Designing a Minibinder for an Omp28-Related Protein

A surface that mixes oily side chains, charges and exposed backbone poses a difficult chemical problem. A binder must cover the nonpolar groups while supplying partners for the polar groups it takes out of water. The site studied here was such a surface, built from the helices, strands and loops of an Omp28-related outer membrane protein from Alistipes putredinis.

The target sequence, possibly a single domain of that protein, was: MPTWNYDFRTVFESVGTGGITATSIRNQIKSAMEEYPAVCGVKAESELDGQTAKIRATVRFQQAGNYKIACVLTENDIQKTNNETLPVFNHVLRAALTNMEGDPIAPAVAEAGERSFDFEVSLNNGWDSQNCEFVIYVFKEEEDAAFIVNNGAVCPVGGKVDYKYESVE

The starting binder, 79 residues long, was: RFLDDDDNELTLLNFKPMPDKDGNPVFVTATIKLDDEDDTATIVYNDPDPDPSLSPDDVPPGTYVVMDGNDVYGAIKFT

Computed backbone of the complex, before any changes:
């Protein structure tokens, strides 16, 4: 039984927004949840050291395989001052700390266990560190050498997130 | 657990962009809002300095990580 939040994998192809409905999005997610159940968990702890945001991500694997890990930085609560119709912007991508499609986790995972990964980034003076978050996502290699997102976590700069456990069958 | 009636807003993070018509990859995040009554999905960029050639309702081509708050659900591809 997995020891972390059950997540799922959605693969949905569309040309623009045509043909996308709430029903189709929800159905695709349900189908991916059944096909690619999450088999790892992610936790993280972050420190802010001056202008350097640091994070240690730990992945707890339950299955052997080839995996990749990605880490990016986002900023929330960005207000635009042009007055036209501006809402507050959230989840604005600020930096990639890995290849966006993930860096290989090497050596390959041979059995259940944990591995840790350290990332850091120098924050731009214009970014509000109190609104910055690391986004970590982990890919697992599946059929036909496709890497499919298996799980991830979002960790505030200077904060921490623990593994999320849900009941699974 | 998956999207219930309260989970009607998701964040998309483009991790594998496809070049637009001018050959420029676009790395953005977006919000997708689901309306179950109208059976619609509305996509809005989370970009405070958007490309003026993009409509707020257009999604740049690419593959996006799907998130809901602190949860990561997988990916969706737009072409």
């Amino acid at each position: 039984m997995p020891t972390w939040n059950y997540d799922f994998r959605t693969v949905f192809e569309s040309v623009g927004t045509g043909g996308i409905t709430a029903t189709s999005i929800r159905n695709q997610i349900k189908s991916a949840m059944e096909e690619y159940p999450a088999v790892c968990g992610v936790k993280a702890e972050s420190e802010l050291d001056g202008q350097t945001a640091k994070i240690r991500a730990t992945v707890r694997f339950q299955q052997a395989g080839n995996y990749k890990i990605a880490c990016v930085l986002t900023e929330n609560d960005i207000q635009k001052t042009n007055n036209e119709t501006l809402p507050v912007f959230n989840h604005v991508l600020r930096a990639a700390l890995t290849n966006m499609e993930g860096d290989p986790i090497a050596p390959a995972v041979a059995e259940a266990g944990e591995r840790s990964f350290d990332f850091e980034v120098s924050l731009n003076n214009g970014w509000d560190s109190q609104n910055c978050e690391f986004v970590i996502y982990v890919f697992k290699e599946e059929e036909d050498a496709a890497f499919i997102v298996n799980n991830g976590a979002v960790c505030p700069v200077g904060g921490k997130v623990d593994y999320k456990y849900e009941s699974v069958e | 657990r998956f999207l219930d009636d309260d989970d009607n807003e998701l964040t998309l993070l483009n991790f594998k962009p496809m070049p637009d018509k001018d050959g420029n990859p676009v790395f953005v995040t977006a919000t997708i809002k689901l309306d179950d009554e109208d059976d619609t999905a509305t996509i809005v960029y989370n970009d405070p300095d958007p490309d003026p050639s993009l409509s707020p309702d257009d999604v740049p081509p690419g593959t996006y990580v799907v998130m809901d708050g602190n949860d990561v659900y997988g990916a969706i591809k737009f072409t």

All structures and effects on binding were computed with a predictive model, and none was measured.

At the outset, binder L34 lay against A22, I25 and R26 on a target helix, with binder D36 and D39 making polar contacts nearby. Binder F15 rested among target M100, E101, Y137 and F139, and the binder's tail formed backbone hydrogen bonds with target V11, F12 and S14. Each mutant was made from the running best and compared with it. Mutations always refer to binder positions.

Mutant 1. All told, the L3V+D49T variant was predicted to bind the target no differently from the starting design. In the binder's first loop, L3 had leaned on target R26, whereas the shorter valine met target I29. In another loop, D49T removed a salt bridge to target K80, and the uncharged threonine found no lasting partner. The salt bridge from binder R1 to target E166 also disappeared. These ion pairs may have been worth little, as is common where water competes for the charges. The starting design remained the running best.

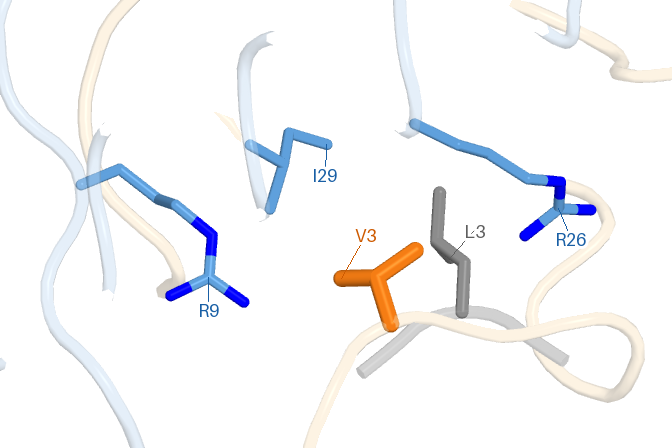
L3V near target R9, R26 and I29, with the old side chain in gray, the new one in orange and target residues in blue. Each close-up shows one of several predicted models, with close polar atoms joined by dashes; only those that persist from model to model count as bonds in the text.

Mutant 2. The F2K+V44S+I76H variant looked, in the prediction, like a better binder than the running best. Loop residue F2 had rested on target K30, but lysine made no stable contact, and position 44, in the third strand, made none as either valine or serine. In the tail, histidine lay against target F12 as isoleucine had. The binder shifted, bringing its V72 to target A153 and its A75 to target V149, while its L3 and D4 let go of target R26. The improvement may have come from this reseating, but no single mutation could be credited. All three were carried forward.

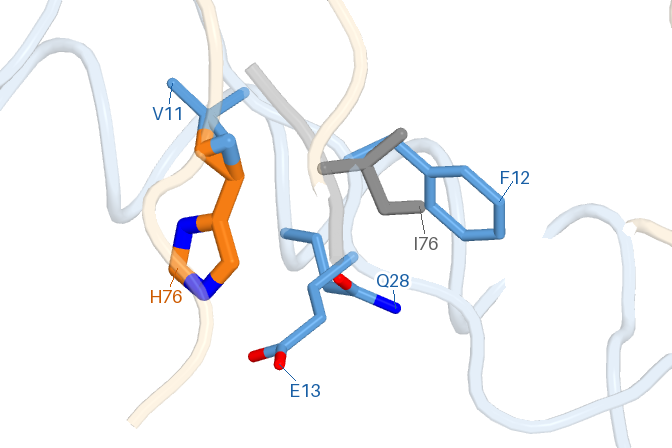
I76H beside target V11, F12, E13 and Q28, with the old binder superimposed on the new pose.

Mutant 3. In the L3F+D47V variant, the binder's modelled hold on the target was essentially unchanged. L3, which now sat against target M33, gave way to a ring that spread over target R26, I29 and K30. Loop residue D47 had only grazed target F89; as the binder moved, valine met target V11 and formed a backbone hydrogen bond with target R9. Contacts with target E101, T21 and I20 were lost, perhaps offsetting these gains. Neither mutation was kept.

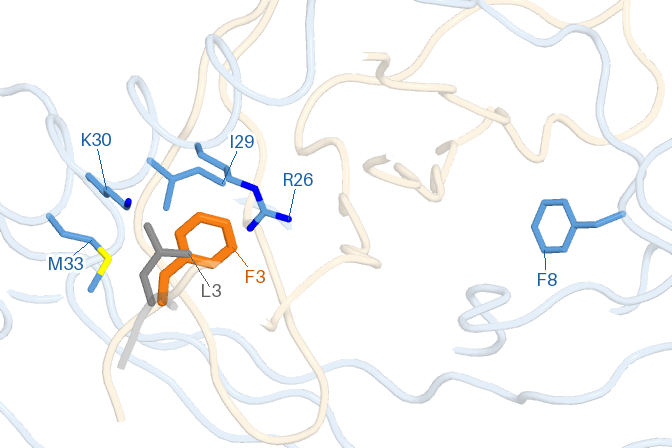
L3F with target F8, R26, I29, K30 and M33.

Mutant 4. Overall, the L12M+D36R+Y64Q variant was expected to bind about as well as the running best. Position 12, in the first strand, had no stable contact before or after, and glutamine at 64, in the fourth strand, merely brushed target residues 9 to 11. D36R replaced a loop's salt bridge to target R26 with two neighboring positive charges. Arginines can stack despite their repulsion, and these two did lie together, which may explain why the charge reversal was tolerated. The running best stood.

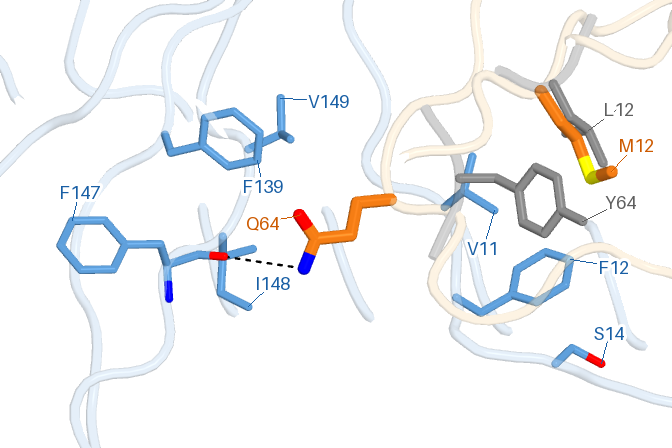
Y64Q and L12M with target V11, F12, S14, F139 and V149.

Mutant 5. The D36M+D71I variant was modelled as neither a better nor a worse binder than the running best. Both mutations exchanged a loop aspartate for a nonpolar residue. Methionine gave up the salt bridge to target R26 but lay along that arginine and target A22, while isoleucine gave up the salt bridge to target K164 and hardly reached it. In the shifted pose, binder D5 paired with target R26 instead. Together with D36R, this suggested that position 36 did not need a negative charge. The mutant was set aside.

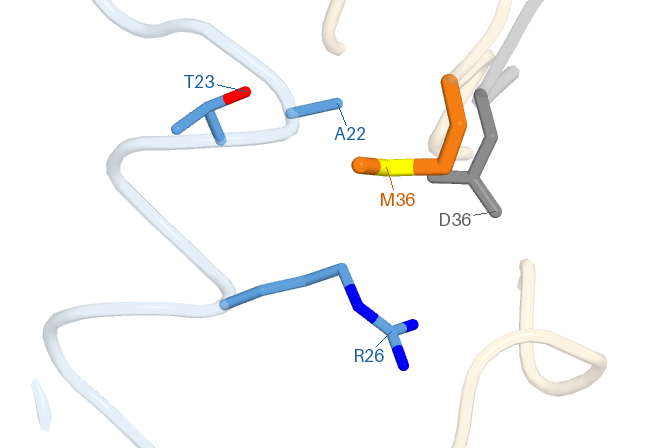
D36M beside target A22, T23 and R26.

Mutant 6. In the L34R+D47V+N70S variant, the predicted hold on the target was far weaker. No reliable pose emerged, so only the old contacts could be read. L34, in the second strand, had fitted against target A22, I25 and R26; D47 had skimmed target F89; and loop residue N70 had made a backbone hydrogen bond to target K164. D47V had been tolerated in mutant 3, and serine retains the backbone groups of asparagine. The likeliest cause was therefore L34R, which put a long, charged side chain on a largely nonpolar patch beside another arginine, although it was not tested alone. The mutations were discarded.

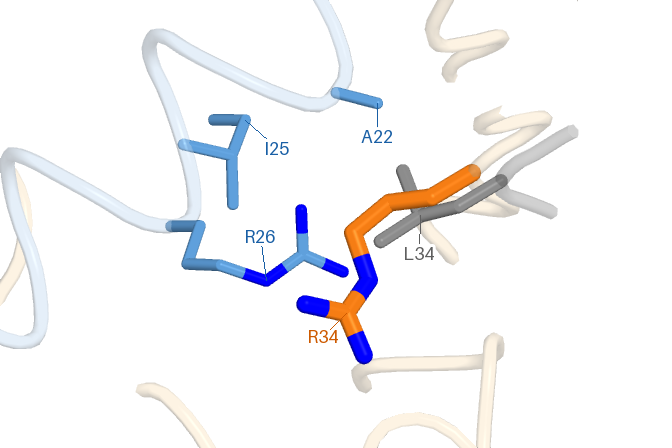
L34R with target A22, I25 and R26.

Mutant 7. Taken as a whole, the T29I+G62S+Y64K variant was predicted to bind more weakly. T29, in the second strand, had hydrogen-bonded to the backbone of target H91. Isoleucine, lacking a hydroxyl, could only lie against H91 and target L93. In the fourth strand, position 62 remained without a stable contact, while the new lysine at 64 reached target E101 and F139. The binder shifted, and its K16 left target E101 and its A75 left target V149. Losing the threonine's hydrogen bond was a plausible cost, but the other mutations could have contributed. None was retained.

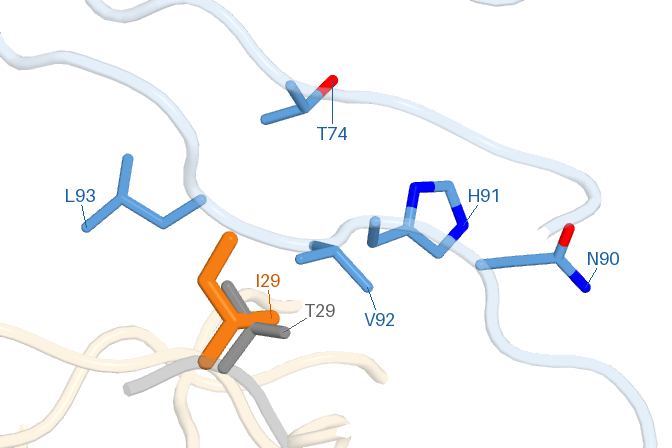
T29I with target N90, H91, V92 and L93.

Mutant 8. The D39I+A75V variant looked like a far worse binder than the running best, and the model could not place it with confidence. D39, in the third strand, had rested on target T21 and hydrogen-bonded to target T23 and to the backbone of target A22 and T23. A carboxylate suits the start of a helix, where backbone NH groups need acceptors, and isoleucine offers none. In the tail, A75 had fitted against target V149, where a branched side chain might have been crowded. Either mutation could have done the damage, and both were dropped.

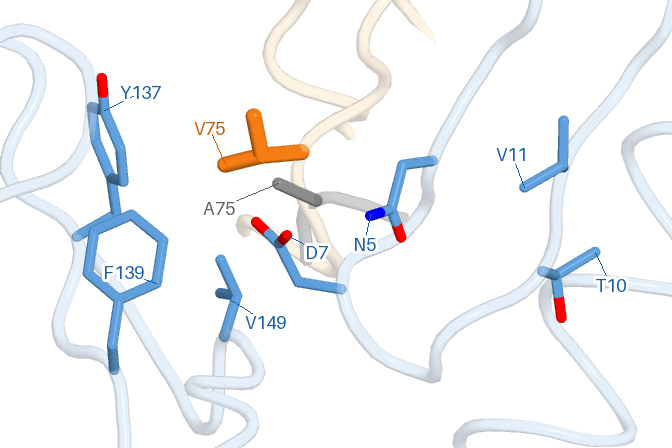
A75V with target V11, Y137, F139 and V149.

Mutant 9. In the R1H+L12T+G69V variant, the computed hold on the target stayed about the same. The binder's first residue only glanced off target E166, whether arginine or histidine, and strand positions 12 and 69 had no lasting contact in either form. The pose moved, bringing binder K77 to target E166 and taking binder F15 from target E101. With the mutated side chains so little engaged, a neutral result was unsurprising. The running best did not change.

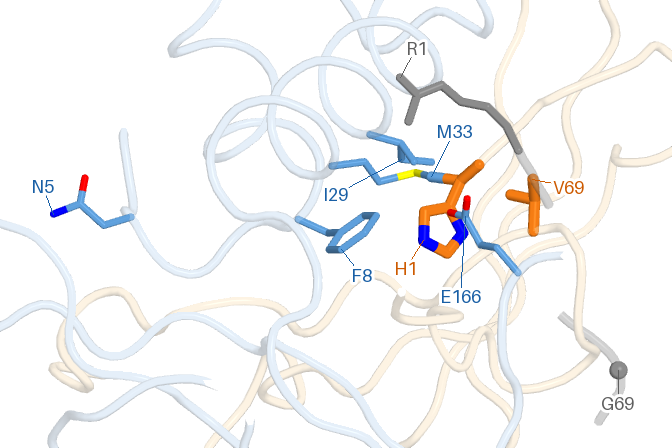
R1H and G69V with target F8, I29, M33 and E166.

Mutant 10. All told, the D39I+V72A+A75I variant was predicted to bind far more weakly. Again there was no trustworthy pose. D39I removed the hydrogen bond acceptor at the start of the target helix, V72A shortened a loop residue that had covered target G152 and A153, and A75I enlarged the residue next to target V149. As in mutant 8, D39I came with a branched residue at 75, so their effects could not be separated. The mutant was not carried forward.

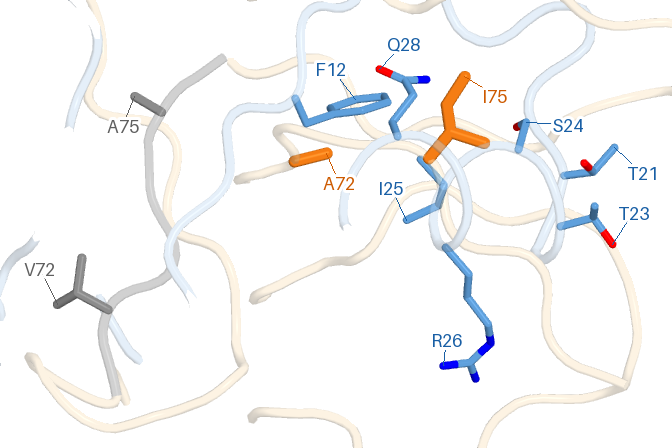
A75I and V72A with target F12, T21, I25 and R26, the variant superimposed on the earlier design's pose.

Mutant 11. The L34I+T40F variant was modelled as a worse binder than the running best. Isoleucine at 34 still met target A22 and R26 but no longer reached target I25. At position 40, in the third strand, phenylalanine only skirted target residues 20 to 22, much as threonine had. The binder moved, and its D39 and A41 lost their packing against target T21. Since isoleucine branches closer to the backbone, this result and mutant 6 suggested that the patch favored leucine's shape as well as its nonpolar character, though T40F might have shared the blame. Both mutations were discarded.

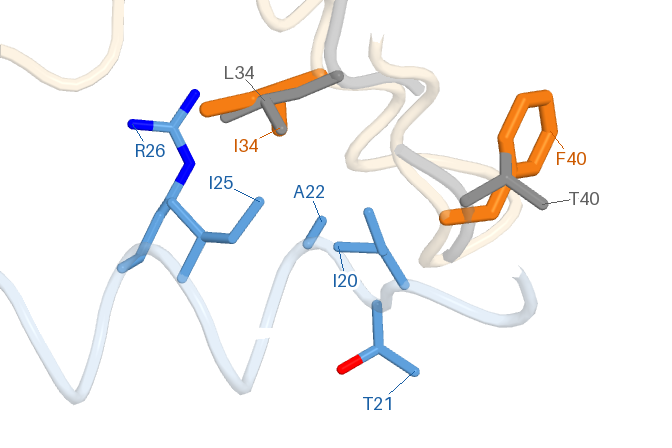
L34I and T40F with target I20, T21, A22, I25 and R26.

Mutant 12. In the L10V+N14W variant, the expected hold on the target was much as before. Both positions lay in the first strand. L10 had lightly touched target I25 and I29, and valine brushed only I29. N14 had been at the fringe of target M100, and tryptophan found no stable partner despite its size. In the shifted pose, binder F15 left target Y137 and F139 while binder F27 gained target L93. The contacts did not explain why that loss cost so little. The running best was retained.

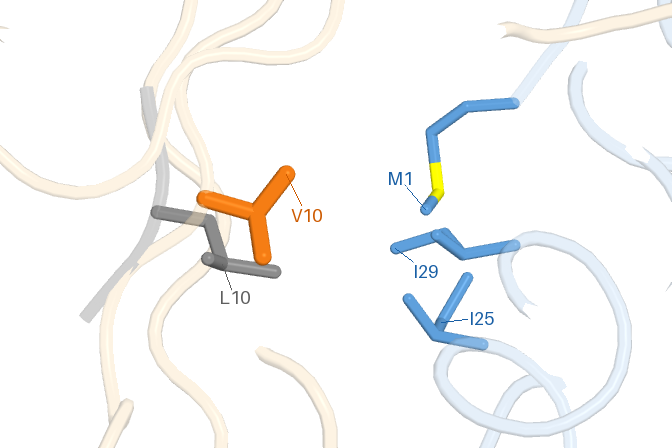
L10V with target M1, I25 and I29.

Mutant 13. On balance, the L3I+H76M variant was predicted to bind no differently. Isoleucine loosened the contact that L3 had made with target M33. In the tail, flexible methionine kept histidine's contact with target F12 and extended to target I25 and I29. The two effects may have cancelled, or both may have been small, as the earlier tolerance of valine and phenylalanine at position 3 hinted. Neither mutation was adopted.

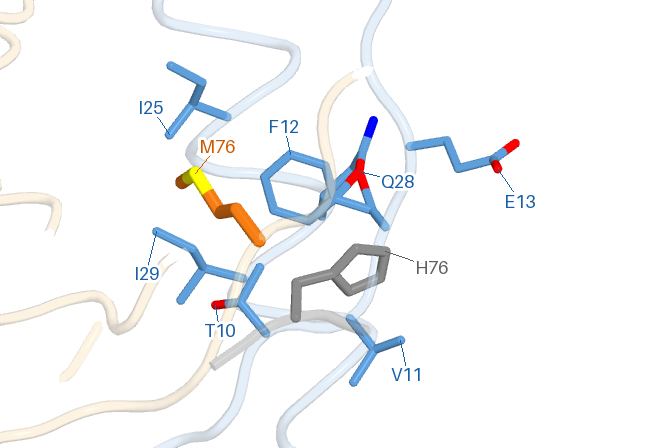
H76M with target F12, I25 and I29.

Mutant 14. The L12V+V59I variant looked, in the prediction, like a far better binder than the running best. Loop residue V59 had made no stable contact, but isoleucine settled against target F12 and I20 and formed a backbone hydrogen bond to target S14. Valine at 12 only grazed target F12. The binder repositioned, bringing its L13 onto target M100 and moving its V65 from target Y137 to V149, while its A41 left target I20 and T21. Methionine and threonine at 12 had appeared in neutral mutants, so the new nonpolar contact at 59 was the more likely source of the gain. Valine is a good strand former, however, and may have helped. Both mutations were carried forward.

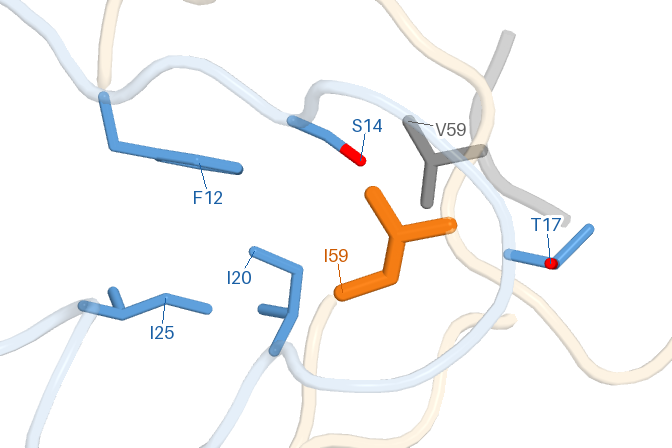
V59I with target F12, S14, T17, I20 and I25.

Mutant 15. In the F15L+A75Q variant, the binder's predicted hold on the target was weaker. F15, in the first strand, had spanned target E101, Y137, F139 and V149, whereas leucine reached only the two aromatic residues. A75 had by now only a faint contact with target R9, and glutamine extended to target I148 and V149. The smaller side chain at 15 probably covered its patch less well, although placing a polar amide against nonpolar residues may also have been costly. The mutations were not kept.

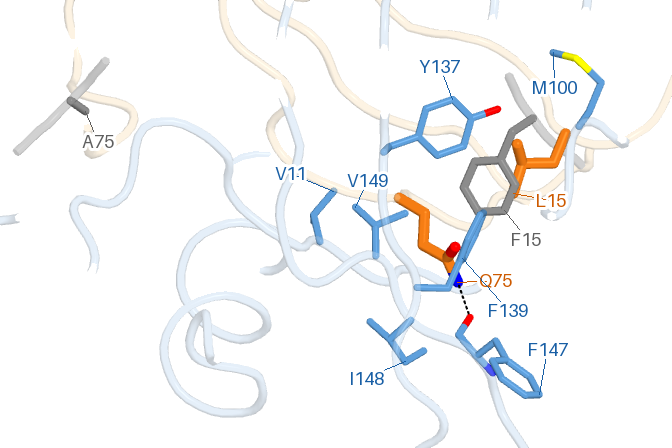
F15L and A75Q with target M100, Y137, F139, I148 and V149.

The best design overall was mutant 14, which carried F2K+L12V+V44S+V59I+I76H. Its interface was modelled with confidence, and it was predicted to bind far better than the starting design.

Its sequence was: RKLDDDDNELTVLNFKPMPDKDGNPVFVTATIKLDDEDDTATISYNDPDPDPSLSPDDIPPGTYVVMDGNDVYGAHKFT

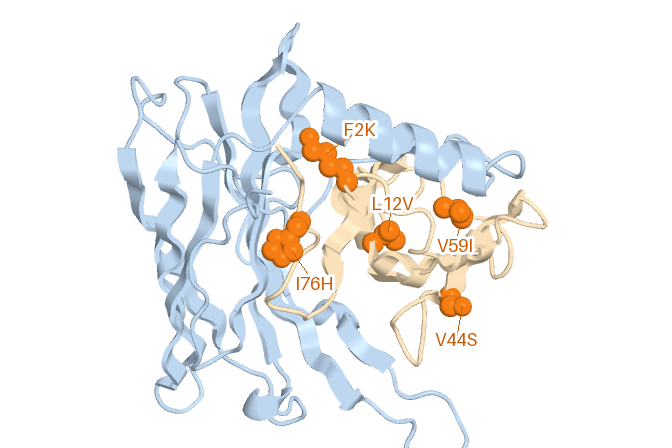
The final complex, with the target in pale blue, the binder in pale orange and side chains that differ from the start as orange spheres.

In this complex, the backbone pairing with target F12 and S14, originally made by the binder's tail, came from binder Y64 and G62. Binder I32, I59 and Y64 gathered around target F12, binder V65 and M67 lay against target F8, and binder P48 covered target K80, F89 and V92.

The predictions favored a binder that paired with the backbone of the target strand and covered the nearby nonpolar patches with well-fitted side chains. These were isoleucine at 59 for target F12 and I20, leucine at 34 for target A22, I25 and R26, and an aromatic ring at 15 for target Y137, F139 and V149. They also favored small polar residues facing target backbone: aspartate at 39 for the start of the helix and threonine at 29 for H91. The salt bridges from binder positions 1, 36, 49 and 71 appeared dispensable. The changes to avoid were a charged or β-branched residue at 34, nonpolar replacements at 29 or 39, a smaller residue at 15 and added bulk at 75, with the caution that each was tested only alongside other mutations.